# Fitting an antibody to the helical face of a MerR-type domain

The surface covered by this antibody was mostly helical, with stretches of loop and strand alongside. It offered a cluster of arginines, several acidic side chains and a hydrophobic patch built around tyrosine and methionine. It belonged to an HTH merR-type domain-containing protein from Chloroflexota, and the sequence used may be only one domain of that protein.

Target sequence: MATKKDDPLYVISVAARMIGVHPQTLRYYERAGLIEPARSEGNHRYYSERNLERLRLIKMMMDDMGMNLAGVEVVLKLTEKVRAQEYQIKQLILENRRLISEQEMPALKGGDLSKR

Starting antibody Fv: VH: EVQLQQSGAEIVRSGASVKLSCAASGFTFTAKSMHWVKQRPEQGLEWIGWINLKTGSTAYAPKFQGKATMTADTSSNTAYLQLSRLTSEDTAVYFCNGEHVGYNDIARNYWGQGTTLTVSS VL: DVLMTQTPLSLPVSLGDQASISCRSSQSLVLYKDLYVLEWYLQKPGQSPKLLIYKASNRASGVPDRFSGSGSGTDFTLKISRVEAEDLGVYYCFQGYDDPLTFGGGTKLEIK

Predicted starting complex, target first:
Amino acid sequence: MATKKDDPLYVISVAARMIGVHPQTLRYYERAGLIEPARSEGNHRYYSERNLERLRLIKMMMDDMGMNLAGVEVVLKLTEKVRAQEYQIKQLILENRRLISEQEMPALKGGDLSKR
Amino acid sequence: EVQLQQSGAEIVRSGASVKLSCAASGFTFTAKSMHWVKQRPEQGLEWIGWINLKTGSTAYAPKFQGKATMTADTSSNTAYLQLSRLTSEDTAVYFCNGEHVGYNDIARNYWGQGTTLTVSS
Amino acid sequence: DVLMTQTPLSLPVSLGDQASISCRSSQSLVLYKDLYVLEWYLQKPGQSPKLLIYKASNRASGVPDRFSGSGSGTDFTLKISRVEAEDLGVYYCFQGYDDPLTFGGGTKLEIK
Repeated sequence: MATKKDDPLYVISVAARMIGVHPQTLRYYERAGLIEPARSEGNHRYYSERNLERLRLIKMMMDDMGMNLAGVEVVLKLTEKVRAQEYQIKQLILENRRLISEQEMPALKGGDLSKR
Repeated sequence: EVQLQQSGAEIVRSGASVKLSCAASGFTFTAKSMHWVKQRPEQGLEWIGWINLKTGSTAYAPKFQGKATMTADTSSNTAYLQLSRLTSEDTAVYFCNGEHVGYNDIARNYWGQGTTLTVSS
Repeated sequence: DVLMTQTPLSLPVSLGDQASISCRSSQSLVLYKDLYVLEWYLQKPGQSPKLLIYKASNRASGVPDRFSGSGSGTDFTLKISRVEAEDLGVYYCFQGYDDPLTFGGGTKLEIK
């Protein structure tokens, strides 16, 4: 299920005001591939809460850490890779637990009244 | 070396449509966006729009809304420009231009060789 | 729309001369701090444009050091310290900040 954070809620003028940047800056970030807002049938941009979280992170890295846009892109790519690897590790842990449980479950088949 | 190879010259009748292509070749193409630029005979450069090659996001100059449609095929690193309802005003050279905002914040700006479109009546 | 005004339209020079081309935008091209989304291109007859300068003052790879860009806000200049025959052609400035993105009208650099 897609999270509610992905719901396209805000037009560009509102999103820009919420972040504290000019709307053209948001268009530039989209062109550079730093954010991916949704588009309506009329090709209007709509920003989700997840988009805003990403924009706040971009702004923090530039304003507070003095990072340029190339540095921001590297951090965002590395963060995405770490999250993907953490997800993969979690899936492998769950699969390992399933395999261990299958080795034990044959002994519990057919008669285990503790199933309730 | 990264190169942008555009499709060949086209002669097309007024009222028809045409689809121009721009394919990356050589090293892995790293551009984030592809721009399309129009140049009529003996005139300056006119920006049509950009398309993000990864996401398919687009933006168009108002003059080209409804005239131009940009698409991309990410599996082949190819961008397309479709022009509809052609008139003599569409007779021009069309360039693709790759814009990269990369690791070291240096734009690597690559241009295709241009495609000449001639619209006949 | 951001209007990009280039002057002069034509710039006749002798080889070895210094050349200076002006580009003025109708609004500031600042994206962030001192980052200006302003580029300079050279187009020779029958060829595609080539990037000379990006971010107002950075030379693109392979561009000779006789080319320099300067300026801030709305006023930008391209200078060529010693014009060579290979520098002849049409120069365009370009703003990449505000949609629709726009080129200047061009400046033809030609021999007197």

Antibody residues carry the prefix H: for the heavy chain or L: for the light chain and are numbered sequentially along each. Target residues have no prefix. All structures and outcomes here came from computer predictions of the complex and its interface, with nothing measured. Each mutant was made from the best design so far, called the parent.

## Around R31 and Q24

The first mutant combined S to M at position H:33, G to R at position H:102 and L to Y at position L:35, and it was predicted to be very harmful. In the parent, H:S33 hydrogen-bonded to the backbone of R31, H:G102 grazed A70 and L:L35 had no consistent partner. The mutant could not be placed reliably on the target. Every replacement was bulkier, so crowding was a plausible cause, though no single mutation could be blamed. The starting design remained the parent.

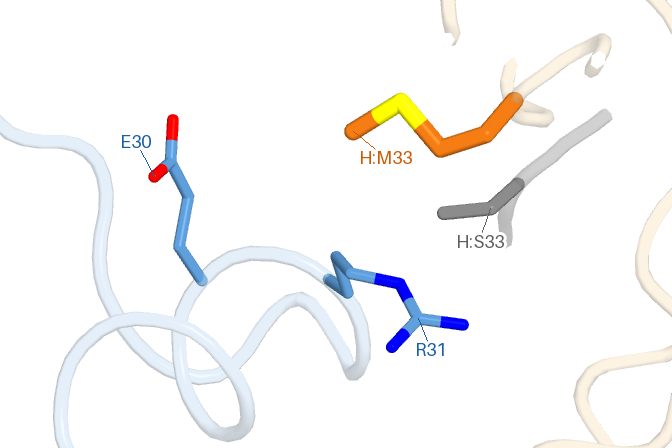
S to M at position H:33 beside E30 and R31, with the old side chain in gray, the new one in orange and target residues in blue. These views use one predicted model apiece and draw its polar contacts as dashes; a bond that most other predictions lack is treated as absent in the text.

Pairing V to Y at position H:101 with D to H at position L:98 was predicted to be helpful. H:V101 had rested against A32, whereas the longer tyrosine hydrogen-bonded to Y28. L:H98 still lay against Q24 but gave up the aspartate's hydrogen bond to it and the salt bridge with R27. Elsewhere, L:Y97 gained contact with T25 and H:S33 lost its bond to R31. The new contacts may have outweighed the lost polar ones, and both mutations were carried forward.

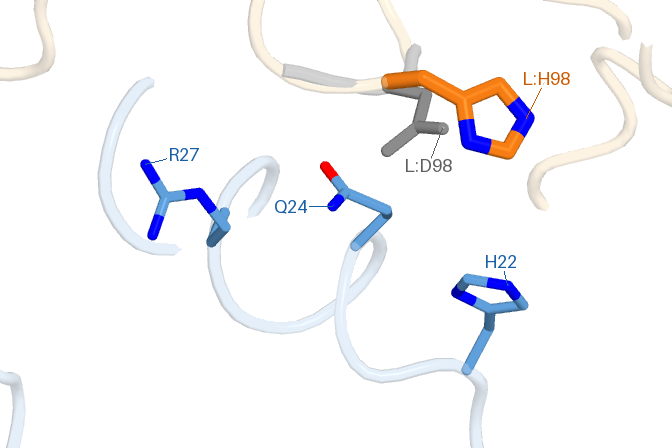
D to H at position L:98, shown with H22, Q24 and R27.

W to Y at position H:50 together with V to S at position L:37 was predicted to be severely harmful. The broad tryptophan ring had covered E30 and R31, while tyrosine reached only R31. L:V37 had sat against Y28, but serine merely brushed Y28 and R31. H:S33 regained its bond to the R31 backbone as H:N52 lost its own, and the contacts of H:S57 with E30 and L:L31 with T25 disappeared. Shrinking both side chains probably loosened the fit, and neither mutation was kept.

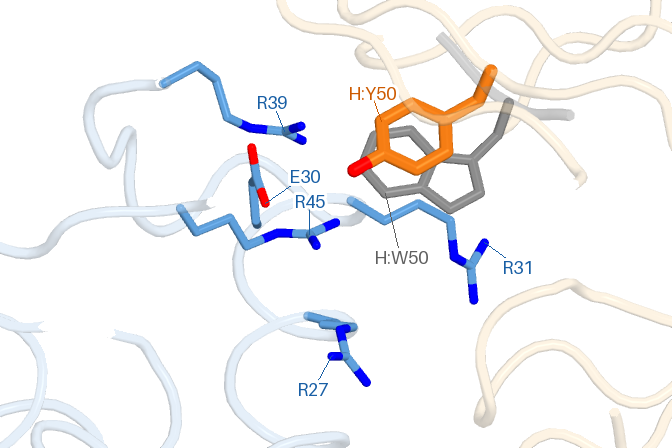
W to Y at position H:50, surrounded by R27, E30, R31, R39 and R45.

A mutant carrying Y to R at position H:103 and L to F at position L:101 was predicted to be highly harmful. H:Y103 had leaned on V74, and L:L101 had been at the fringe of R31. No dependable model of the new complex emerged. A charge beside hydrophobic V74, or a larger ring crowding R31, might have been responsible. The parent stayed as it was.

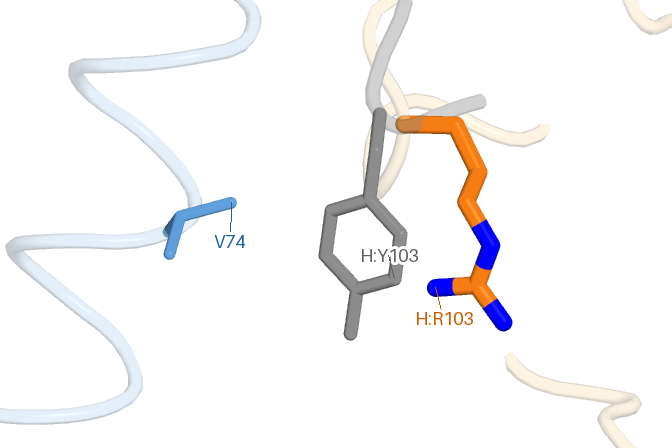
Y to R at position H:103, next to V74.

## M62, the T25 helix and the A70 edge

Y to L at position L:32 and D to E at position L:99 were jointly predicted to be helpful. Leucine kept the tyrosine's hydrophobic contact with M62, though not its hydrogen bond to that backbone. The longer acid at L:99 still lay along R27 and retained a backbone hydrogen bond with Q24, but its salt bridge moved from R27 to R45. H:S33 recovered its bond to R31, while H:S57 came away from E30, H:Y103 from V74 and L:L31 from L69. This mixed exchange did not clearly explain the gain. Both mutations entered the parent.

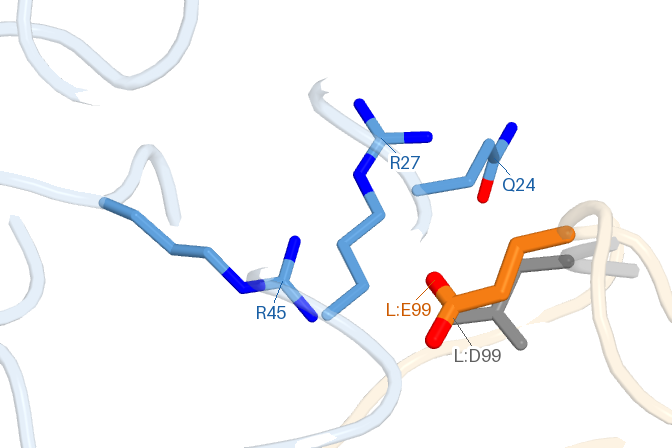
D to E at position L:99, with Q24, R27 and R45.

Changing L to F at position L:31 and Y to F at position L:97 was predicted to be harmless, with no real gain. L:L31 had touched T25 and Y28, but the phenylalanine found no lasting contact in this model. L:F97 stayed against Q24 and T25 without the tyrosine's hydrogen bond to T25, and H:S57 returned to E30. The L:97 hydroxyl seemed dispensable, but the mutant was not adopted.

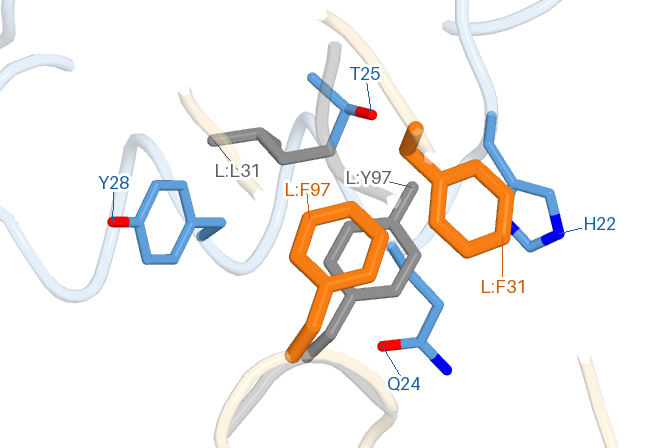
Y to F at position L:97 and L to F at position L:31, near H22, Q24, T25 and Y28.

With Y to F at position H:103 and L to F at position L:31, the predicted effect was neutral. This time L:F31 spread across T25, Y28, Y29 and M62. H:F103 settled against A70 and V74 and made a backbone hydrogen bond with N68, where tyrosine had only skimmed A70. H:S57 gained E30, but L:V37 lost Y28. Wider contact did not improve predicted binding, and the parent was retained.

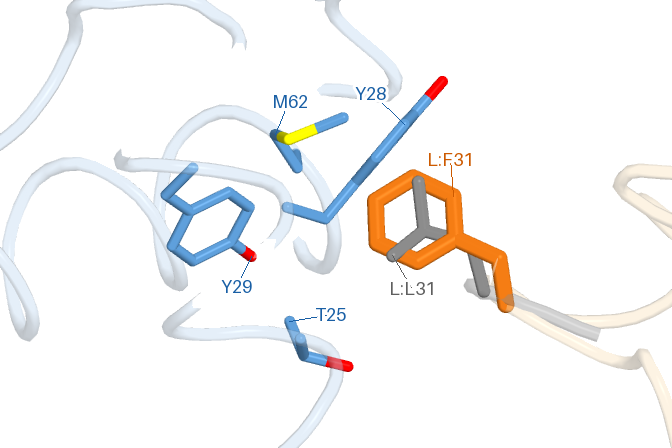
L to F at position L:31, among T25, Y28, Y29 and M62.

L to N at position L:32 plus Y to F at position L:97 was predicted to be harmless. Asparagine exchanged the leucine's nonpolar contact with M62 for a hydrogen bond to its backbone, apparently an even trade. L:F97 again held Q24 and T25 without the hydrogen bond. Neither mutation went forward.

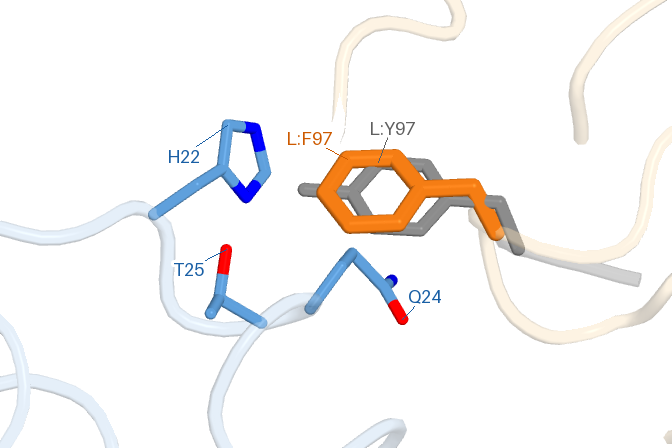
Y to F at position L:97, facing H22, Q24 and T25.

The combination of Y to N at position H:103 and L to N at position L:32 was predicted to make little difference. H:N103 lost the tyrosine's faint contact with A70, and L:N32 now only grazed M62 and D63, where leucine had sat firmly on M62. This suggested that neither large side chain was essential in this parent, which was left unchanged.

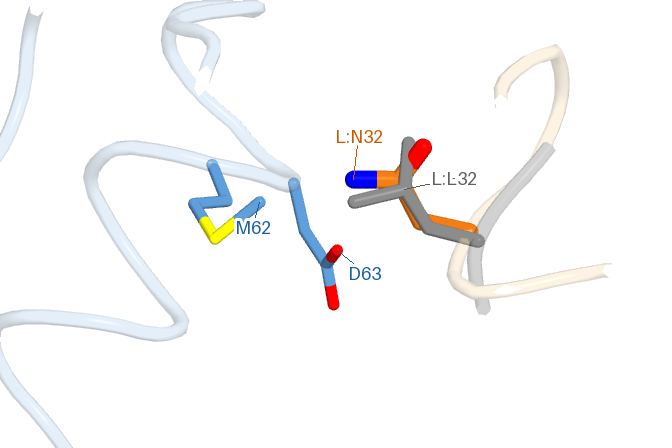
L to N at position L:32, beside M62 and D63.

Reverting Y to V at position H:101 while changing G to A at position H:102 was predicted to be harmless. In this parent, H:Y101 made only glancing contact with A32 and L69, and valine nestled against L69. H:A102 brushed A70 much as glycine had. The ring at H:101 therefore looked optional, and H:102 seemed to have room for a methyl group. The mutant was set aside.

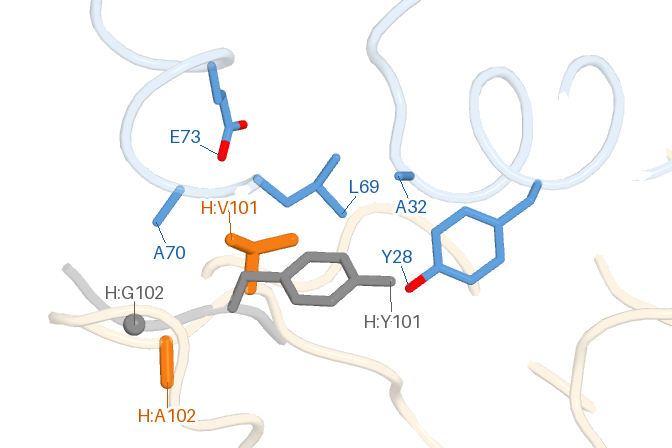
Y to V at position H:101 and G to A at position H:102, with Y28, A32, L69, A70 and E73.

## The Y28 patch and the arginines

T to D at position H:58, L to F at position L:31 and V to L at position L:37 were together predicted to be helpful. H:D58 kept the threonine's backbone hydrogen bond with R39, added one with R45 and formed a salt bridge with R39. L:F31 extended beyond T25 and Y28 to Y29 and M62, while L:L37 stayed against Y28. H:Y101 also closed onto Y28 and H:S57 onto E30, although L:H98 left Q24 and L:E99 lost its salt bridge with R45. Fuller burial of the hydrophobic patch and better charge pairing could each have contributed. This mutant became the parent.

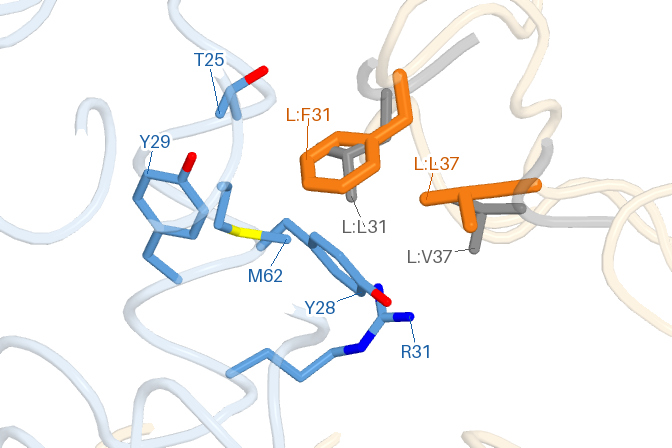
L to F at position L:31 and V to L at position L:37, with T25, Y28, Y29, R31 and M62.

A mutant with A to G at position H:31, F to L at position L:31 and G to D at position L:96 was predicted to be neutral. Neither residue at H:31 engaged the target. L:L31 withdrew from Y29 and M62, and H:Y101 slipped off Y28 and A32. L:D96 kept the glycine's backbone hydrogen bond with R31 and added a salt bridge to it, which may have offset those losses. None of these mutations was retained.

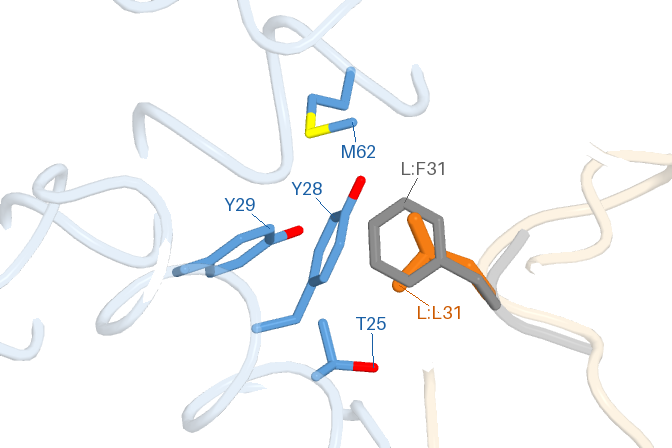
F to L at position L:31, shown against T25, Y28, Y29 and M62.

## The rim at H22, E36 and R39

Together, T to S at position H:55 and Y to F at position L:97 were predicted to be harmless. Lacking threonine's methyl group, H:S55 scarcely reached E36. L:F97 lost the hydrogen bond to T25 but touched H22 as well as Q24 and T25, and H:Y101 lost contact with Y28. Close contact with E36 appeared to matter little, and the parent stood.

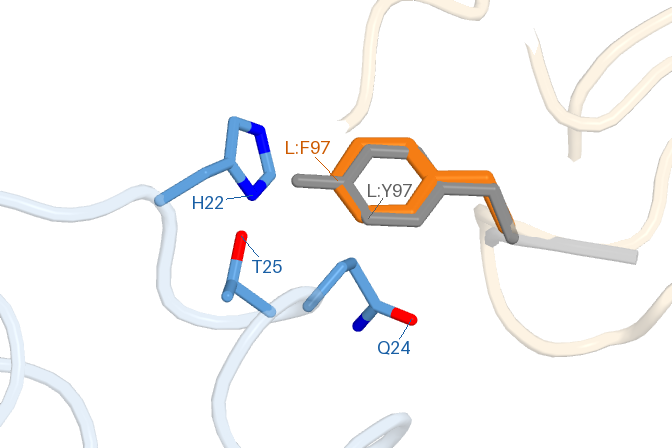
Y to F at position L:97, alongside H22, Q24 and T25.

For D to T at position H:58, Y to F at position H:103 and N to T at position H:109, the prediction was essentially no change. H:T58 kept only the backbone hydrogen bond with R39. H:F103 replaced the tyrosine's marginal contacts with a backbone hydrogen bond to N68 and a close fit against A70, G71 and V74. H:109 had no regular partner before or after. A gain at one edge may have balanced a loss at the other, and the mutant was not taken further.

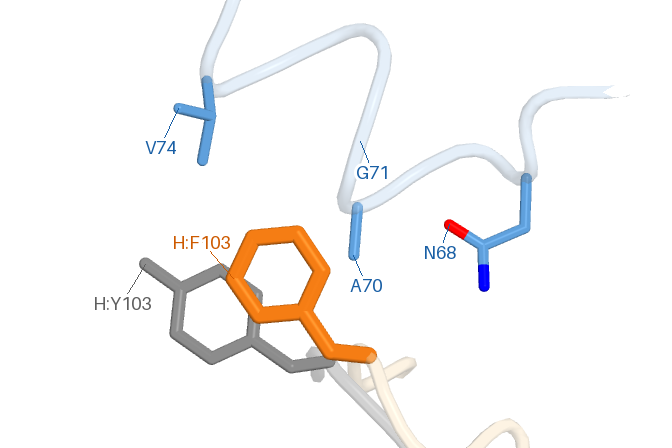
Y to F at position H:103, with N68, A70, G71 and V74.

V to L at position L:30 accompanied by Y to F at position L:97 was predicted to be harmless. Neither side chain at L:30 made a persistent contact. L:F97 once more lay against H22, Q24 and T25 without the hydrogen bond, consistent with the ring mattering more than its hydroxyl. The parent was kept.

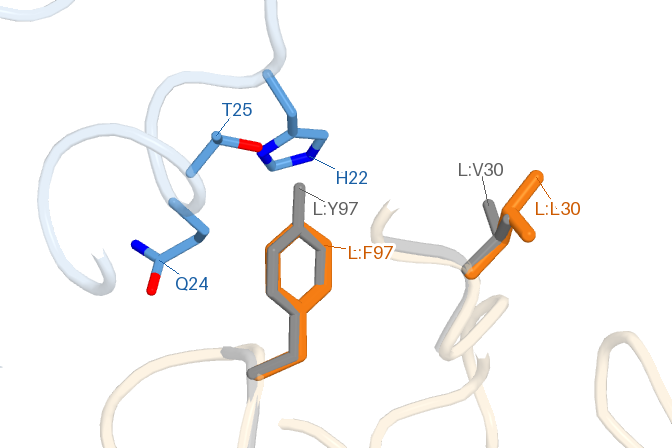
Y to F at position L:97 and V to L at position L:30, near H22, Q24 and T25.

## The whole interface

The best design carried H:D58, H:Y101, L:F31, L:L32, L:L37, L:H98 and L:E99, and it was predicted to bind far better than the starting antibody.

Final sequence: VH: EVQLQQSGAEIVRSGASVKLSCAASGFTFTAKSMHWVKQRPEQGLEWIGWINLKTGSDAYAPKFQGKATMTADTSSNTAYLQLSRLTSEDTAVYFCNGEHYGYNDIARNYWGQGTTLTVSS VL: DVLMTQTPLSLPVSLGDQASISCRSSQSLVFLKDLYLLEWYLQKPGQSPKLLIYKASNRASGVPDRFSGSGSGTDFTLKISRVEAEDLGVYYCFQGYHEPLTFGGGTKLEIK

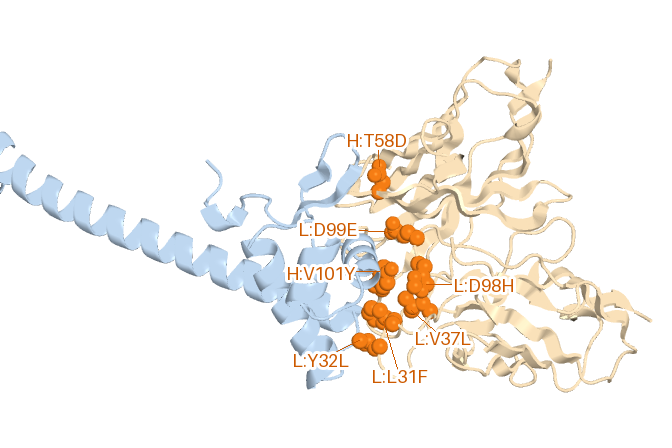
The final complex, with the target in pale blue, the antibody in pale orange and side chains that differ from the start as orange spheres.

The predictions favored a binder that enclosed R31, with a broad aromatic at H:50, histidine at H:35, an acid at H:99 and hydrogen bonds from H:N52 and the L:96 backbone. They also favored hydrophobic cover over Y28 and its neighbors, supplied by leucine at L:37, phenylalanine or leucine at L:31 and tyrosine or valine at H:101. An aromatic ring at L:97 suited Q24 and T25 with or without a hydroxyl. Acids at L:99 and H:58 complemented R27 and R39, although threonine at H:58 was tolerated alongside other changes. Because the helpful mutations arrived in groups, none earned the credit alone.

The combinations to avoid were those that shrank H:50 while making L:37 small and polar, or that added bulk beside R31, at H:33 or L:101, while placing arginine at H:102 or H:103. Positions L:32 and H:55 were more forgiving. Overall, the predictions favored a snug, uncrowded fit around R31, nonpolar side chains over Y28 and negative charge facing the arginines.